# Side-chain preferences of a minibinder against a TusA family sulfurtransferase

The target is a TusA family sulfurtransferase from the Terrabacteria group, or possibly one domain of it. Its site comprises two helical stretches and a neighbouring loop, with hydrophobic side chains beside polar and acidic ones.

Target sequence: MDSQSEIQQQQKSDAQIDLRGTPCPINFVKTKLYLEKMMPGEILEVWLDPGEPIEQVPDSLIVEGYQIEEIKDQSEYFVLKVRCPEMVA

Starting minibinder, 87 residues: SRRRLKLLLRQARQMIRIARRLLREIRVSEEDEEVYRAFLQIAERRIREVERSPGDVRTLIRLARRYLREARKLYRIIKRIYRRQNQ

In silico complex, binder last:
Amino acid sequence: MDSQSEIQQQQKSDAQIDLRGTPCPINFVKTKLYLEKMMPGEILEVWLDPGEPIEQVPDSLIVEGYQIEEIKDQSEYFVLKVRCPEMVA
Amino acid sequence: SRRRLKLLLRQARQMIRIARRLLREIRVSEEDEEVYRAFLQIAERRIREVERSPGDVRTLIRLARRYLREARKLYRIIKRIYRRQNQ
């Protein structure tokens, strides 16, 4: 009987992967491989350390043609949201 | 200069070839092997894209240096495993 759900703003991540502690370029490749297993249009949430990971992983994904939807600063780490491409011929 | 770009790309290609050869001589989990092979494939494609790009050479040199650094990082990971398994 739940007429209303309180789920409004955080529901746009279809999967999550925690890559804190994972060095570049391994973190980027793991992100890409995960995205390749997702459905087009889905959003992957990725947790990254400050410094080299957050500076390089988004740029590497953009070079590969992915769309970065959001980057949130969570003080001791970052949350990256990446959209799986819809380019299905 | 275009000469510097060519040297960087040659170094990156050589690092990738060496890393790929070493990868065949180590034993790692299927998950790790998939990650390493995916990186090497991406790295080769990126080098070809830089070689064919008509853009500003300073930008291309920056990309080539970054790609060389990334290839060296993977090579060091694989070489450390190789040394441990073949001491």

On the target, the loop Pro23, Cys24 and Pro25 leads into a helix bearing Ile26, Phe28, Val29, Lys30, Lys32 and Leu33. The other stretch presents Glu52, Gln56, Asp59, Ser60, Val63 and Glu64. The binder meets this surface with its second and third helices.

All structures and binding effects described here are computed, not measured. Each variant is compared with the working design, the best so far, and its mutation is carried forward only if it improves predicted binding.

## The polar flank and the Ile26 patch

Carrying Arg45Glu, the binder is predicted to bind worse than the working design. Arg45, on helix 2, forms a salt bridge with target Glu64, whereas glutamate finds no stable partner. Replacing attraction with like charges probably explains the loss, and binder Ile42 also leaves target Phe28.

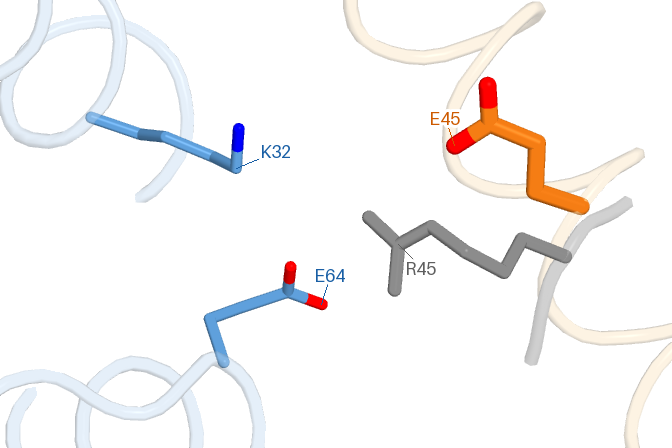
Arg45Glu near target Lys32 and Glu64, with the old side chain in gray, the new in orange and target residues in blue. Each close-up shows one of several predicted models, with close polar atoms joined by dashes; some don't hold up in repeat predictions, and the text doesn't count them.

The Glu70Arg variant is expected to engage the target about as strongly as the working design. This helix 3 position trades packing against target Pro25 for hydrogen bonds to Gln56 and Ser60. Binder Arg46 and Arg66 lose their own bonds to Ser60, so gains and losses may cancel.

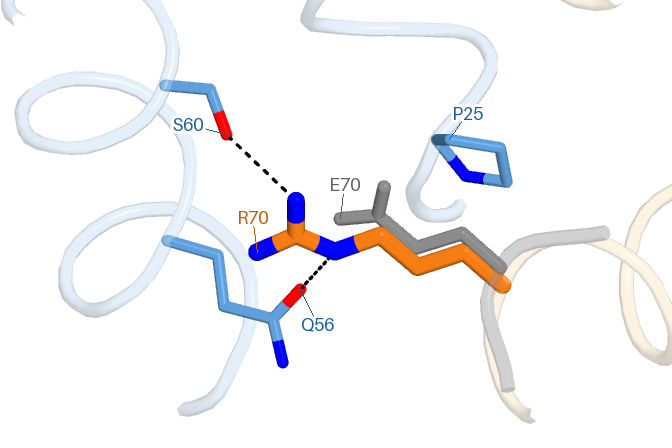
Glu70Arg with target Pro25, Gln56 and Ser60.

For Tyr36Val, the modelled interface binds far worse. The helix 2 tyrosine rests against target Ile26, and valine appears too short to do so. The size of the penalty suggests that covering this hydrophobic residue matters, although no other contact changes.

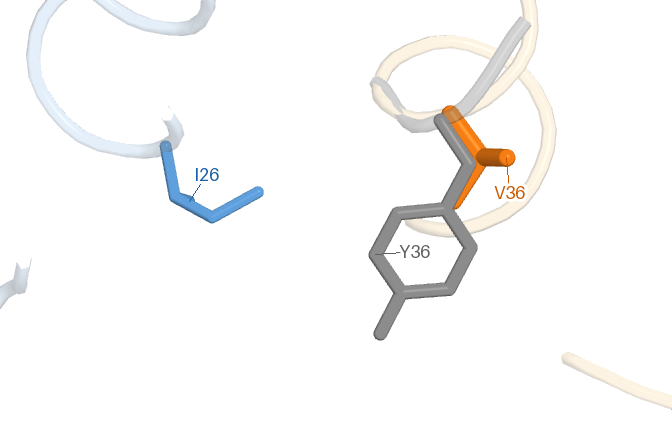
Tyr36Val beside target Ile26.

With Arg46Ser, predicted affinity is lower. From helix 2, Arg46 lies against target Phe28, hydrogen-bonds to the Ser60 backbone and pairs with Glu64. Serine, lacking both length and charge, keeps none of these interactions.

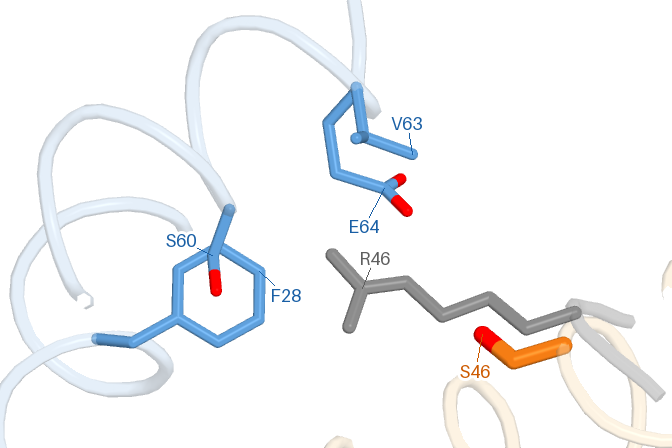
Arg46Ser with target Phe28, Ser60, Val63 and Glu64.

Carrying Lys73Asn, the binder is computed to bind less well. Lys73, on helix 3, contacts target Pro25 and forms a salt bridge with Glu52. The shorter, neutral asparagine loses both and only grazes target Cys24.

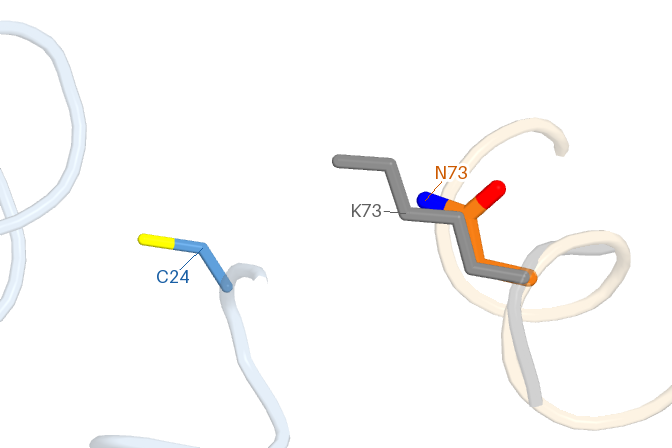
Lys73Asn near target Cys24, with the old binder superimposed on the new pose.

## The periphery and the surface around Pro25 and Val29

The Val57Asp variant engages the target as strongly as the working design in the prediction. Neither side chain at this helix 3 position makes a lasting target contact, which probably explains the tolerance of a new charge.

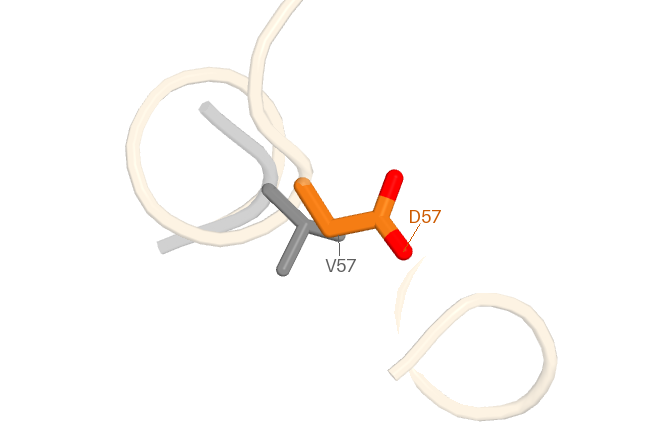
Val57Asp, with no target residue close enough to draw.

For Phe39Trp, the interface is predicted to bind worse. Phe39, on helix 2, sits against target Pro25 and Val29, and tryptophan additionally reaches Ile26. However, binder Val35 and Tyr36 both lose Ile26, suggesting that the larger ring displaces useful neighbours.

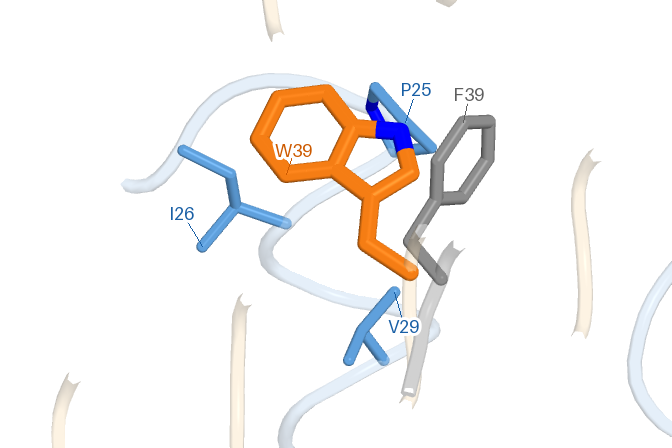
Phe39Trp with target Pro25, Ile26 and Val29.

With Phe39Asp, computed affinity is far lower. The variant cannot be placed reliably on the target, so its contacts are unknown. A short, charged group is presumably a poor substitute for a ring covering the target's nonpolar Pro25 and Val29.

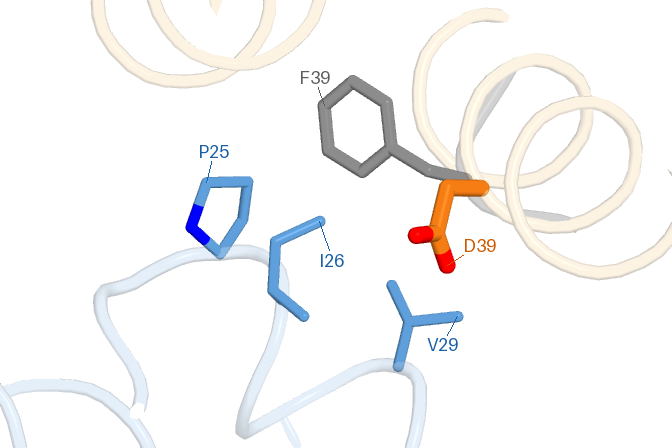
Phe39Asp superimposed on the earlier design's pose, with target Pro25, Ile26 and Val29.

Carrying Glu70Lys, the binder is expected to bind worse. Lysine retains target Pro25 and adds a hydrogen bond to Ser60, but binder Lys73 loses Pro25, and Arg46 shifts from target Phe28 and Ser60 to the Val63 backbone. Arginine at position 70 causes a similar Arg46 shift without penalty, so neither that shift nor positive charge alone explains the result.

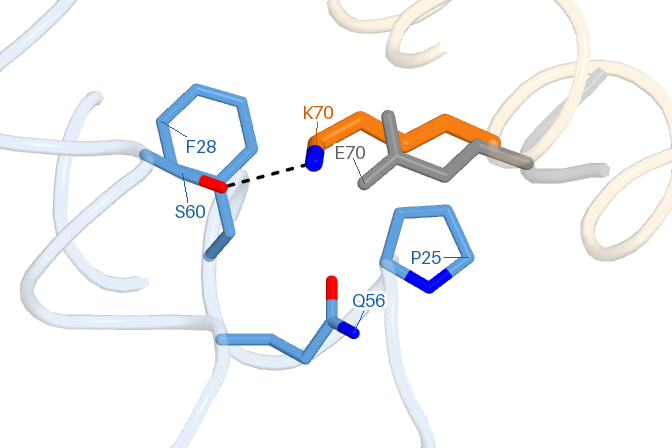
Glu70Lys with target Pro25, Phe28, Gln56 and Ser60.

The Val35Ala variant is modelled as engaging the target about as strongly as the working design. On helix 2, valine touches target Ile26, Val29 and Lys30, while alanine keeps only Lys30. New contacts may compensate: binder Asp32 pairs with Lys30, and binder Leu74 and Ile77 meet target Ile26 and Pro23, respectively.

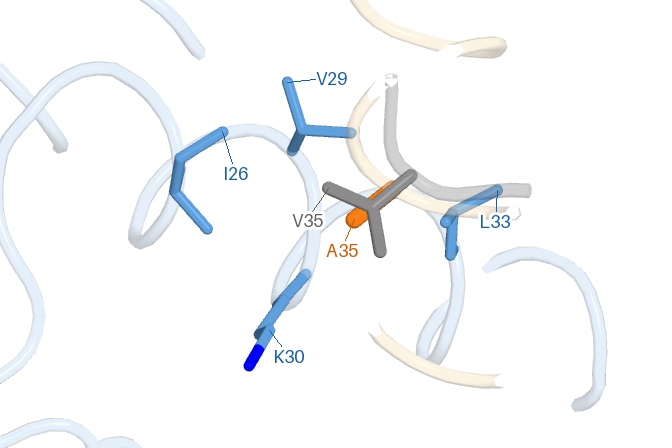
Val35Ala with target Ile26, Val29, Lys30 and Leu33.

## Helix 3 against Pro23 and Ile26

For Ile77Pro, the predicted interface binds worse. Isoleucine contacts target Ile26, whereas proline has no persistent partner. Proline may also distort helix 3 and shift the binder, which would fit Tyr36 losing target Ile26 and Arg46 losing target Phe28. The working design is still the starting sequence.

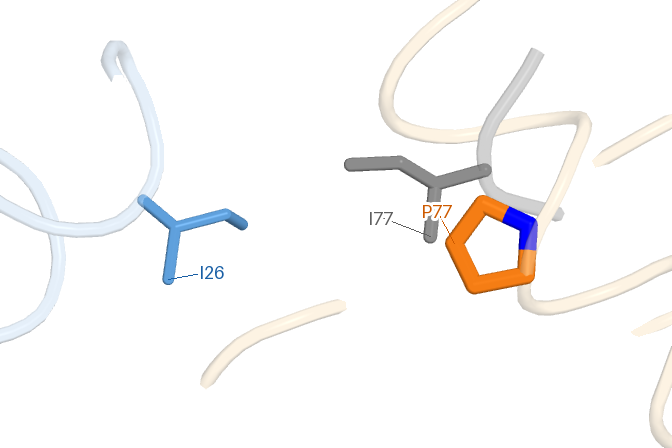
Ile77Pro beside target Ile26.

With Leu74Phe, predicted affinity is higher, and the mutation enters the working design. Leucine only brushes target Ile26, while the larger aromatic ring packs against it, probably filling out the hydrophobic interface. Binder Val35 gains target Leu33 and binder Ile77 gains Pro23, although Lys73 loses target Pro25.

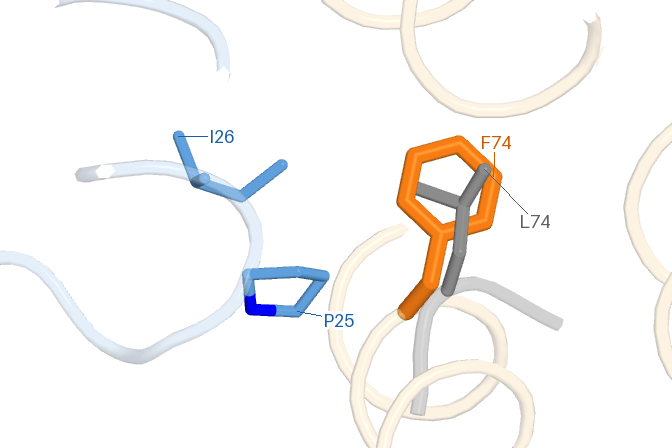
Leu74Phe with target Pro25 and Ile26.

Carrying Ile77Met, the binder is computed to bind worse than this new working design. Isoleucine now spans target Pro23 and Ile26, but methionine holds only Ile26. The branched side chain seems to fit better, and a new hydrogen bond from binder Lys73 to the target's Cys24 backbone does not make up the difference.

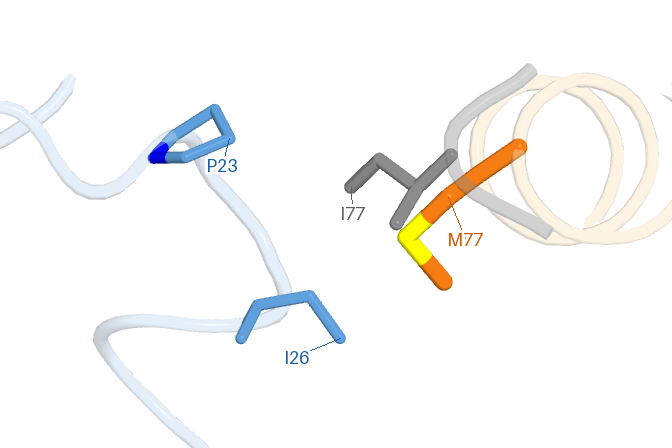
Ile77Met with target Pro23 and Ile26.

## Helix 2 along Val29 and Leu33

The Ala38Leu variant is expected to engage the target as strongly as the working design, and is not kept. Alanine touches target Leu33, and leucine extends to Val29 and Lys32 as well. Binder Ile77 loses target Pro23, which may offset the broader packing.

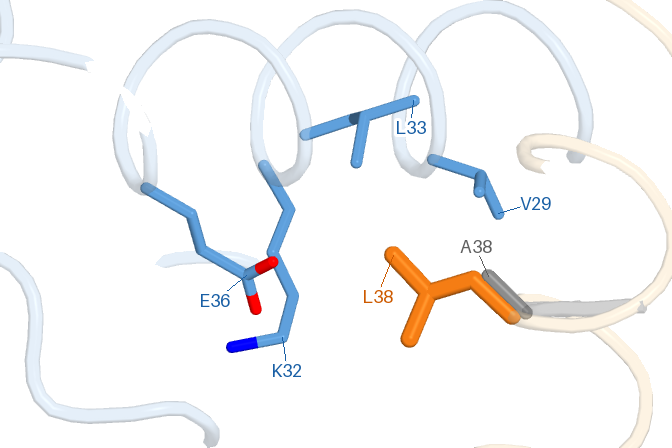
Ala38Leu with target Val29, Lys32, Leu33 and Glu36.

For Phe39Met, the modelled interface binds worse. Methionine keeps the same target partners, Pro25 and Val29, so these do not explain the outcome. A flexible chain may seat the binder less well than a flat ring, since binder Arg66 loses its bond to target Ser60 and Ile77 leaves target Pro23.

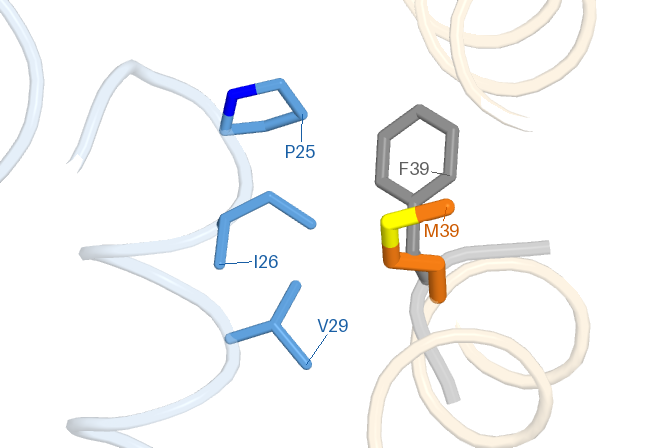
Phe39Met with target Pro25, Ile26 and Val29.

With Glu34Phe, computed affinity is higher, and the mutation joins Leu74Phe in the working design. Both side chains lie against target Leu33, but a nonpolar ring is probably a better partner for leucine than a charged side chain. Elsewhere, binder Phe74 gains target Pro25, while Ile77 loses target Ile26.

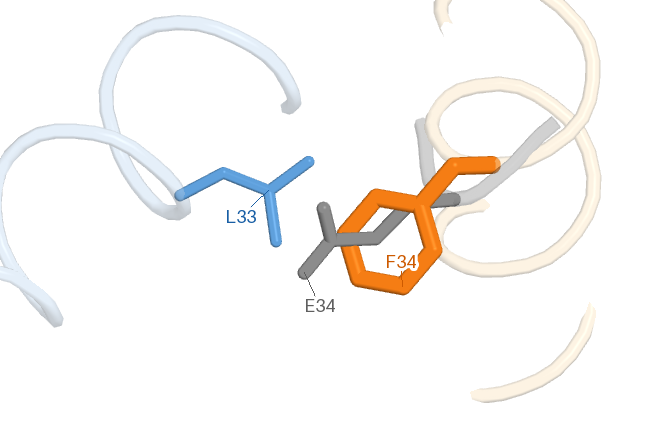
Glu34Phe beside target Leu33.

## Helix 3 beside Glu52 and Gln56

Carrying Lys73Gln, the binder is predicted to bind better, and the mutation is kept. In the working design, lysine forms a salt bridge with target Glu52 and a hydrogen bond to Gln56. Glutamine hydrogen-bonds to both and also rests against target Cys24. Charge therefore appears dispensable here. Asparagine may simply be too short, although it was tried in an earlier background.

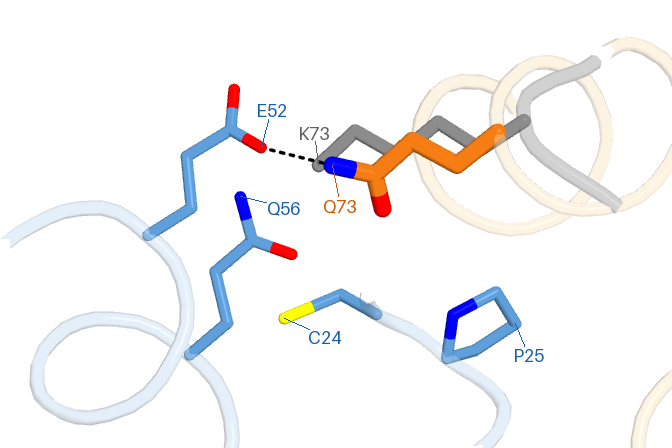
Lys73Gln with target Cys24, Pro25, Glu52 and Gln56.

## The interface as a whole

The best design combines Glu34Phe, Lys73Gln and Leu74Phe. It is predicted to bind far better than the starting design, and its interface is modelled with confidence.

Final sequence: SRRRLKLLLRQARQMIRIARRLLREIRVSEEDEFVYRAFLQIAERRIREVERSPGDVRTLIRLARRYLREARQFYRIIKRIYRRQNQ

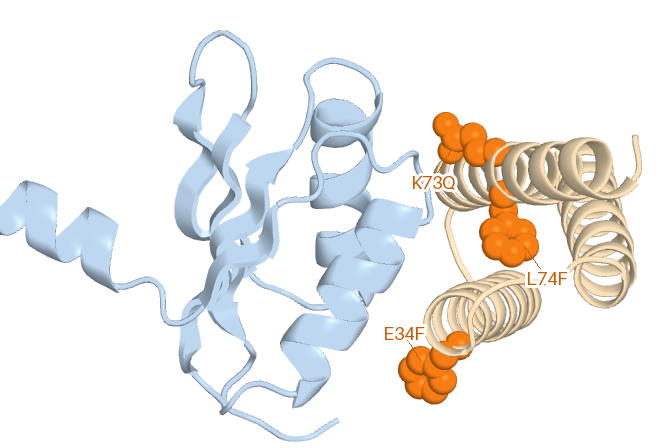
The final complex, with the target in pale blue, the binder in pale orange and side chains that differ from the start as orange spheres.

The predictions favor a binder that covers the target's hydrophobic surface from Pro23 to Leu33 with well-fitted, largely aromatic side chains. Binder Phe34 meets Leu33, Tyr36 and Phe74 cover Ile26, Phe39 sits on Pro25 and Val29, and the branched Ile77 reaches Pro23. Position 39 is particularly selective, preferring phenylalanine to larger, more flexible or charged replacements. Positions 35 and 38 accept the aliphatic alternatives tried, without benefit.

On the polar flank, the predictions favor long side chains: arginines at binder positions 45 and 46 facing target Glu64, and glutamine at 73 bridging target Glu52 and Gln56. Position 70 does equally well with glutamate or arginine, but less well with lysine. The changes to avoid are acidic residues at 39 or 45, short side chains at 36, 46 or 73, and proline or methionine at 77.